# Fitting a nanobody to toxin YoeB

The surface of toxin YoeB that this nanobody covers spans part of a helix, several strands bearing valines and a tyrosine, and neighbouring loops rich in aromatic and basic residues.

The target, YoeB from Pseudomonadota: MMLTWASQAWQDYLYWQSRDKKTLKRINTLIKDIQRQPFQGLGDPEPLRHQWSGYWSRRIDREHRLVYKVTDNAVVIVQCRYHY

The starting nanobody: QVQLQESGGGLVQAGGSLRLSCTTSGFISSSALISWFRQAPGEEREFVGAILVEFGDTDYADSVEGRFTISRDNAKNTFYLQMNSLKTEDTAVYYCARTRRFPISSDEPKKYAVWGQGTQVTVSS

Here is the predicted structure of the unmutated complex.
Amino acid sequence: MMLTWASQAWQDYLYWQSRDKKTLKRINTLIKDIQRQPFQGLGDPEPLRHQWSGYWSRRIDREHRLVYKVTDNAVVIVQCRYHY
Amino acid sequence: QVQLQESGGGLVQAGGSLRLSCTTSGFISSSALISWFRQAPGEEREFVGAILVEFGDTDYADSVEGRFTISRDNAKNTFYLQMNSLKTEDTAVYYCARTRRFPISSDEPKKYAVWGQGTQVTVSS
Repeated sequence: MMLTWASQAWQDYLYWQSRDKKTLKRINTLIKDIQRQPFQGLGDPEPLRHQWSGYWSRRIDREHRLVYKVTDNAVVIVQCRYHY
Repeated sequence: QVQLQESGGGLVQAGGSLRLSCTTSGFISSSALISWFRQAPGEEREFVGAILVEFGDTDYADSVEGRFTISRDNAKNTFYLQMNSLKTEDTAVYYCARTRRFPISSDEPKKYAVWGQGTQVTVSS
């Protein structure tokens, strides 16, 4: 399954790379698990409510979520910083 | 600083069509939403629909799904709300709004950082 990055997600990833290797390792672990099993597994995977078919989240920590979209052939990382 | 401006409102007969525009200035994050809300007198703002800026995916309120379509022009500075099969209950002031980032919920006005001034749509029977 291909891995694709939205521009914001890549900026978030680089933020973690320069500032917090522990969080970056958590994100990498979540991404590997998403590629293996996109709808279950680590980080309490949840579909986003009714508005966004095919969009999911996983918990990075209390403050941050990994938001991704699952297509037939790819996982698209939408963002990996903040929650709101 | 990003600003939003709506245009294209007016008077239209029930069953008719109208296209609203939302013109943006400044930077828009790839994970942001542009959304349309509407407000009738004495009511709270109601979610109409949203488009995810980078990917073009859309979501609509049940009351407008199948009748309204959100799109973005090729220059990427203007977002449209195409309204077809209009009903008198669609009468409202229509606002476009933008989030800073992809929110978990798209239908909460509090998630939107920037709002337009609104354009009136009146649907007569």

Numbering runs sequentially along each chain and follows no antibody scheme. All structures are computed, and each effect on binding is judged from a prediction model's rating of the interface, not measured.

The nanobody has three binding loops. At the start, CDR1 meets target Gln8 and Gln79, CDR2 lies across target Trp52 and Tyr55, and CDR3 reaches from target Asp12 to Leu48. Each mutant makes one replacement in the incumbent, the best design so far.

## 1. Leu33 to Asp

What happens when Leu33 in CDR1 becomes aspartate? The mutant ranks worse. Leucine rests against target Trp52, whereas with aspartate the model cannot place the binder reliably. A charged group probably pays a price for shedding water beside that ring.

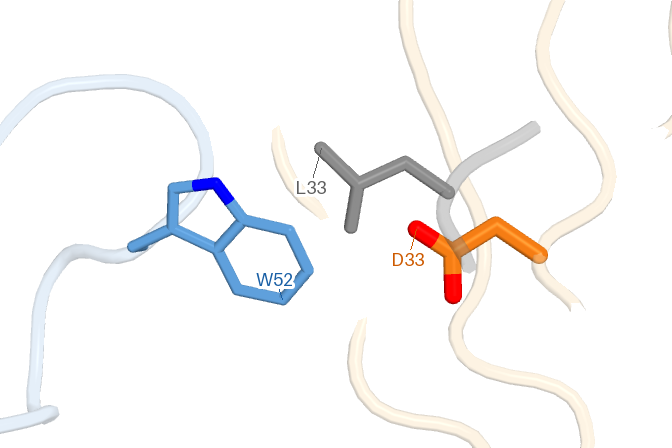
Leu33 to Asp, with the old side chain in gray, the new one in orange and target Trp52 in blue. These views use one predicted model apiece and draw its polar contacts as dashes; the text counts only contacts that most of the models share.

## 2. Ser31 to Arg

How does arginine fare in place of Ser31 in CDR1? It ranks far worse. Serine touches target Gln8 and hydrogen bonds to Gln79, while the mutant yields no dependable complex. A long, charged side chain may not fit where the small hydroxyl sits.

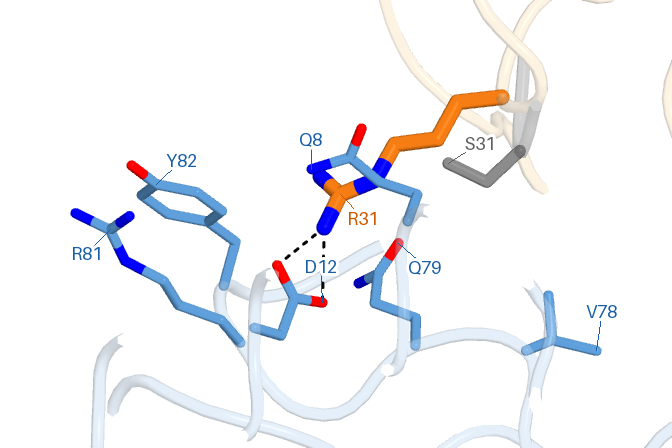
Ser31 to Arg, shown with target Gln8, Asp12, Gln79 and Arg81.

## 3. Asp57 to Thr

What does threonine do at Asp57 in CDR2? It is expected to hurt. Aspartate lies against target Tyr55, hydrogen bonds to it and forms a salt bridge with Lys69. The mutant's placement is uncertain, but neutral threonine cannot keep that charge pairing, a plausible cause.

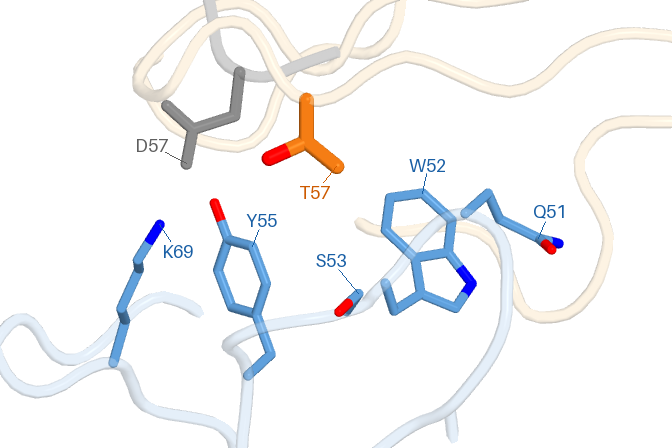
Asp57 to Thr, shown with target Trp52, Tyr55 and Lys69.

## 4. Leu33 to Pro

Where does changing Leu33 to Pro leave the design? It ranks about the same, so the starting design remains the incumbent. Proline gives up leucine's contact with target Trp52 and finds no stable partner, and binder Ser31 stops resting against target Gln8.

Meanwhile, the backbones of binder Pro103 and Ser106 gain hydrogen bonds to target Trp52 and Gln51 respectively, and binder Ile104 reaches target Tyr84. These gains may offset the losses.

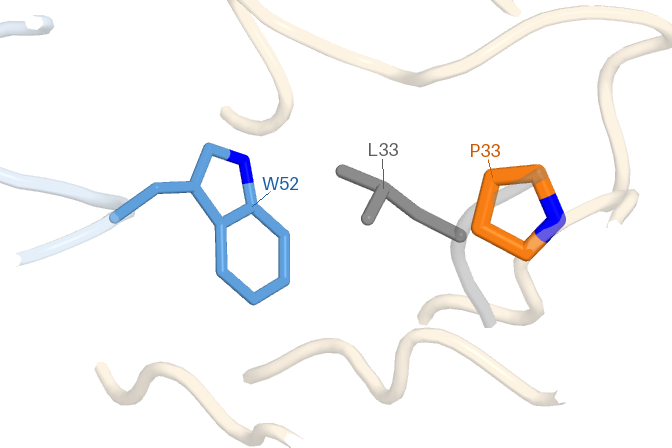
Leu33 to Pro, shown with target Trp52.

## 5. Asp57 to Gly

What if Asp57 becomes glycine, which has no side chain? This mutant ranks worse, and its position on YoeB is unresolved. Removing the carboxylate that engages target Tyr55 and Lys69 is the likely cost, as it is with threonine.

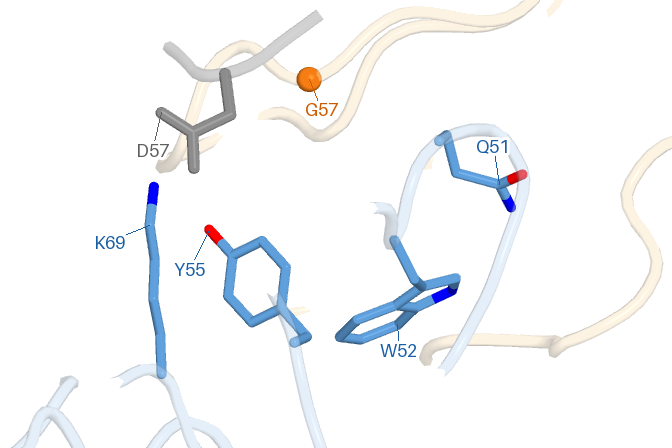
Asp57 to Gly, shown with target Gln51, Trp52, Tyr55 and Lys69.

## 6. Leu33 to Trp

How does the design respond to changing Leu33 to Trp? The replacement is expected to hurt. Leucine's contact with target Trp52 gives way to a complex too uncertain to read. Aromatic rings can stack, but there may be too little room for that here.

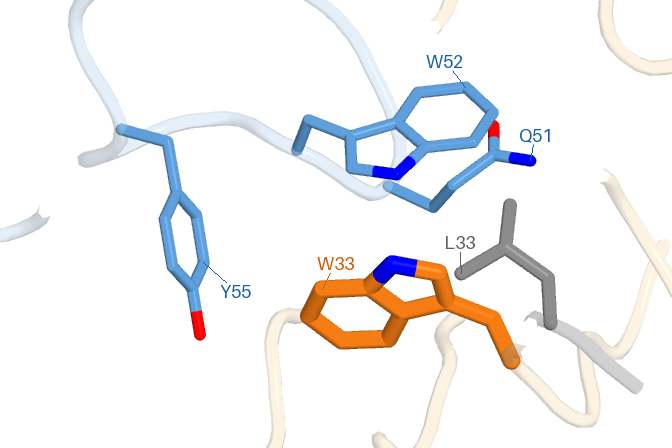
Leu33 to Trp, shown with target Gln51, Trp52 and Tyr55.

## 7. Asp107 to Tyr

What comes of changing Asp107 to Tyr in CDR3? The ranking hardly moves, and aspartate stays. It only grazes target Gln51, while tyrosine leans on target Trp52 and hydrogen bonds to it. However, binder Ala50, Phe55 and Ile104 lose their respective contacts with target Trp52, Val78 and Leu48, which may cancel the gain.

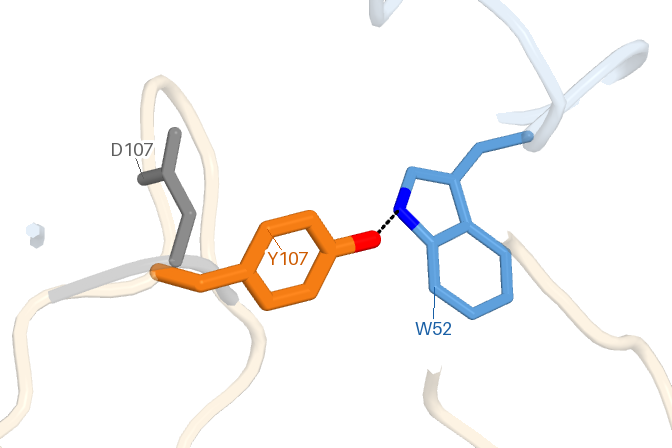
Asp107 to Tyr with target Trp52, the old binder laid onto the new pose.

## 8. Asp59 to His

How does histidine compare with Asp59 in CDR2? The two rank about level, so the incumbent holds. Aspartate touches target Gln51 and Trp52, and histidine keeps only Gln51.

In CDR3, Ile104 gains contact with target Tyr84, and Ser106 trades contact with target Trp52 for a hydrogen bond to Gln51. Binder Phe102 loses target Val78 and its backbone hydrogen bond to Gln79. The interface seems to rearrange without net benefit.

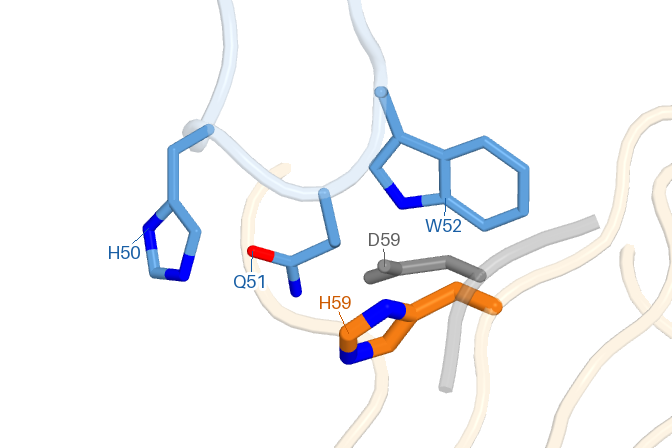
Asp59 to His, shown with target His50, Gln51 and Trp52.

## 9. Leu33 to Tyr

What is the effect of changing Leu33 to Tyr? The mutant ranks worse. Where leucine meets target Trp52, tyrosine gives no trustworthy arrangement. Since proline is tolerated and aspartate, tryptophan and tyrosine are not, modest size and nonpolar character may matter more than the contact itself.

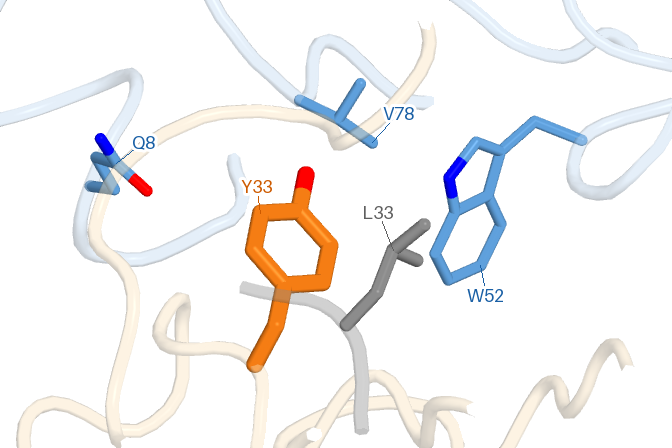
Leu33 to Tyr, shown with target Gln8, Trp52 and Val78.

## 10. Ser29 to Met

What follows when Ser29 in CDR1 becomes methionine? The ranking is essentially unchanged, and the replacement is not kept. Serine hydrogen bonds to target Gln8, which methionine merely brushes. That bond appears to contribute little, perhaps because water can take its place.

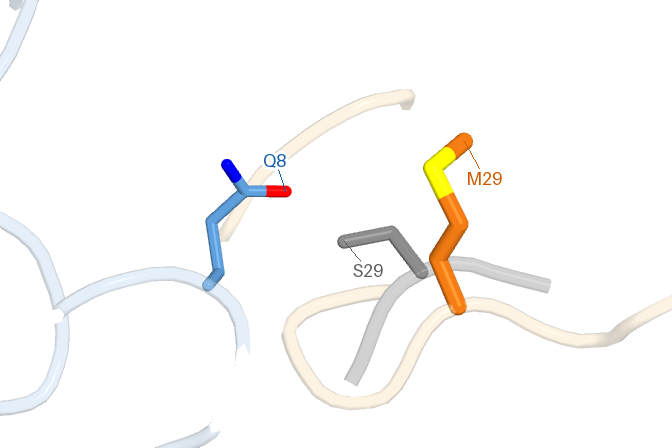
Ser29 to Met, shown with target Gln8.

## 11. Ser105 to Asp

How does aspartate fare at Ser105 in CDR3? It ranks better, and this mutant becomes the incumbent. Serine makes only glancing contact with target Gln51, whereas aspartate settles against target Arg49 in a salt bridge.

Binder Asp59 also gains contact and a hydrogen bond with target His50, and binder Arg100 meets target Tyr84, although binder Phe55 and Phe102 lose target Val78. Pairing an acid with the target's arginine is the likeliest source of the gain.

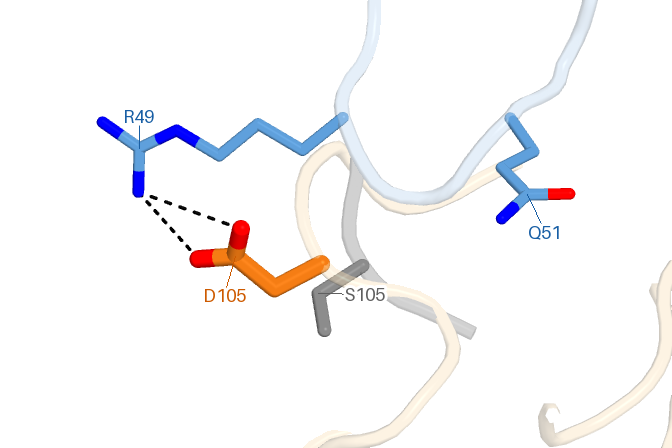
Ser105 to Asp, shown with target Arg49 and Gln51.

## 12. Ser31 to Asp

With Asp105 in the binder, what does changing Ser31 to Asp do? It is expected to hurt badly. The incumbent's serine nestles against target Gln8 and Gln79, hydrogen bonding to the latter, but the mutant cannot be positioned with confidence. Both charges fare poorly here, suggesting a site suited to something small and neutral.

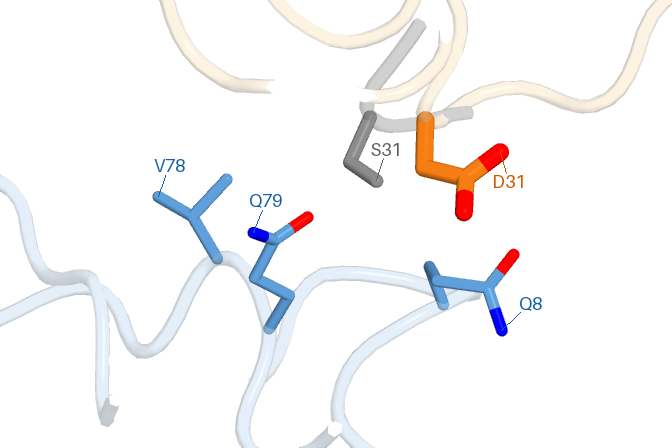
Ser31 to Asp with target Gln8, Val78 and Gln79, the mutant laid onto the earlier design's pose.

## 13. Pro103 to Leu

What if Pro103 in CDR3 becomes leucine? The design ranks worse. Either residue touches target Tyr84, but CDR1 loses hydrogen bonds: Ser29 to target Gln8, Ser30 to that residue's backbone, and Ser31 to target Gln79. Proline's rigid ring may help shape CDR3, though the contacts alone do not establish the cause.

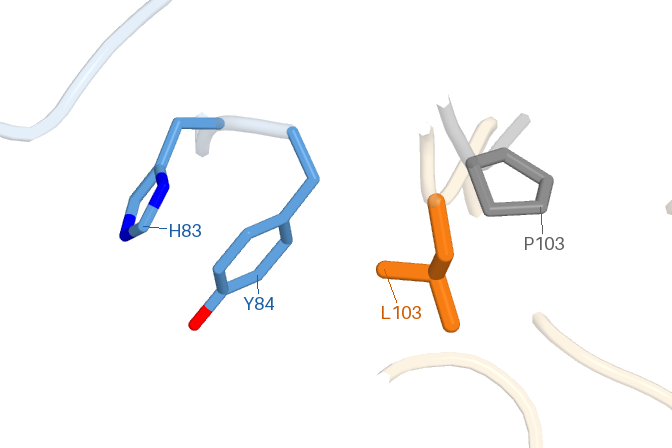
Pro103 to Leu, shown with target His83 and Tyr84.

## 14. Phe102 to Trp

How does tryptophan compare with Phe102 in CDR3? It ranks far worse. Phenylalanine sits among target Leu48, Trp52 and Tyr55, with its backbone hydrogen bonded to Gln79. With tryptophan, no credible binding arrangement emerges, so the larger ring probably overfills this hydrophobic site.

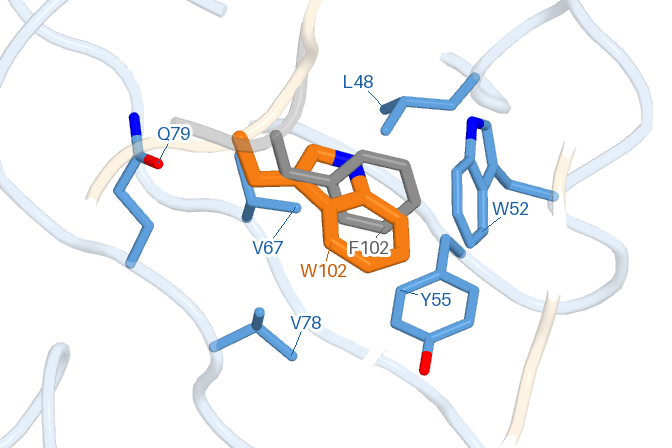
Phe102 to Trp, shown with target Leu48, Trp52, Tyr55, Val67, Val78 and Gln79.

## 15. Ser106 to Gln

What results from changing Ser106 to Gln in CDR3? The replacement is expected to hurt. Both side chains touch target Trp52 and hydrogen bond to it, so the local contacts do not explain the difference.

Elsewhere, hydrogen bonds disappear between binder Asp59 and target His50, binder Arg101 and the backbone of target Arg81, and the backbones of binder Ile104 and target Arg49. The longer side chain may push its neighbours out of position.

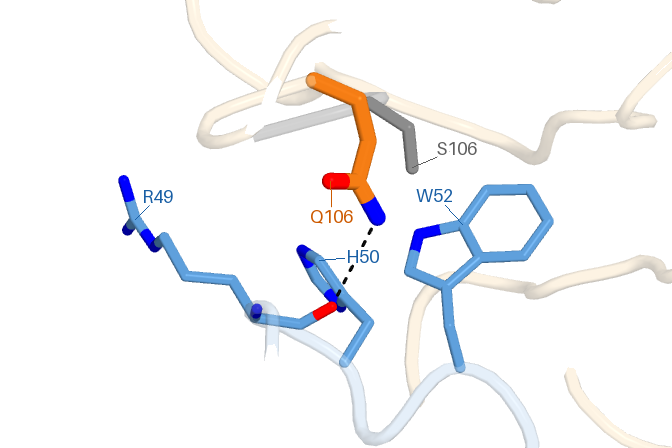
Ser106 to Gln, shown with target Arg49, His50 and Trp52.

## 16. Leu52 to Phe

What happens when Leu52 in CDR2 becomes phenylalanine? The mutant ranks far better and takes over as incumbent. The ring keeps leucine's contacts with target Trp52 and Tyr55 and extends to Val78, which binder Phe102 also regains.

Fuller coverage of this hydrophobic patch probably explains the gain. It comes despite losing the same hydrogen bonds from binder Ser29, Ser30 and Ser31 that vanish with Pro103 to Leu, so those bonds appear dispensable.

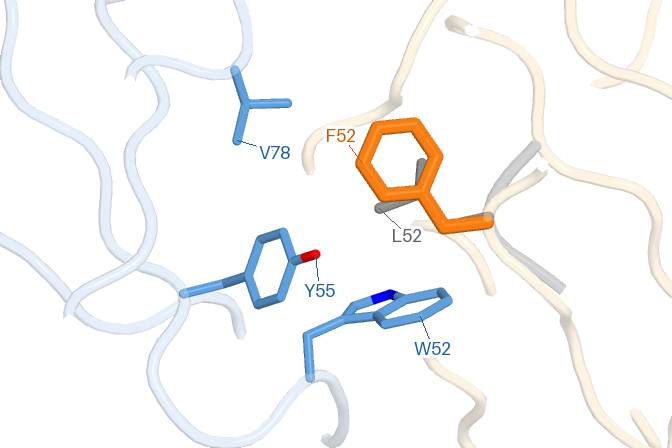
Binder Leu52 to Phe, shown with target Trp52, Tyr55 and Val78.

## 17. Thr99 to Ser

Where does changing Thr99 to Ser in CDR3 leave the design? It is expected to help, and it is kept. Threonine lies against target Tyr84, which serine scarcely reaches, while binder Ile104 gains contact with target Val67. Removing a methyl group may let the loop seat more comfortably.

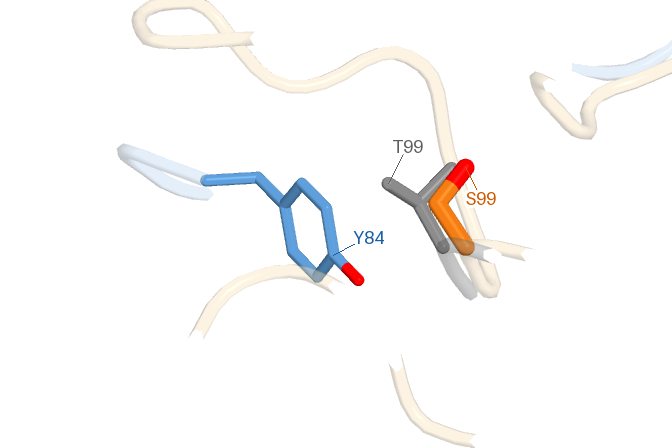
Thr99 to Ser, shown with target Tyr84.

## What YoeB wants from a binder

The best design combines Ser105 to Asp, Leu52 to Phe and Thr99 to Ser. It ranks far better than the start, and its interface is predicted with confidence.

Its sequence: QVQLQESGGGLVQAGGSLRLSCTTSGFISSSALISWFRQAPGEEREFVGAIFVEFGDTDYADSVEGRFTISRDNAKNTFYLQMNSLKTEDTAVYYCARSRRFPIDSDEPKKYAVWGQGTQVTVSS

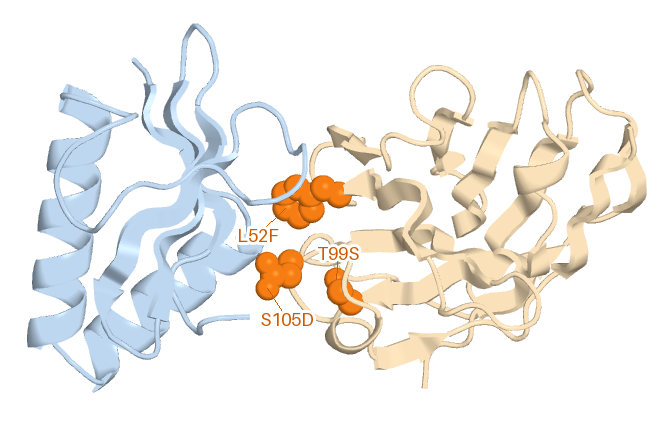
The whole final complex, with the target in pale blue, the binder in pale orange and side chains that differ from the start as orange spheres.

The predictions favor a closely fitted hydrophobic centre. Binder Phe52 and Phe102 cover target Trp52, Tyr55 and Val78, while binder Ile104 meets target Leu48 and Val67. Size seems to matter position by position: phenylalanine ranks far above leucine at binder position 52, and far above tryptophan at 102.

Around that centre, they favor complementary charges. Binder Asp57 pairs with target Lys69, and binder Asp105 with target Arg49. Binder Glu108 also pairs with that arginine, and binder Arg101 with target Asp12, though no mutant tests these. Near target Tyr84, the preferred binder residues are a small serine at 99 and a rigid proline at 103.

The predictions disfavor charge at binder position 31, an acid or large aromatic ring at 33, removal of the acid at 57, and lengthening Ser106 to glutamine. The replacements tried at binder positions 29, 59 and 107 make little difference, a reminder to weigh any contact gained or lost against what changes across the rest of the interface.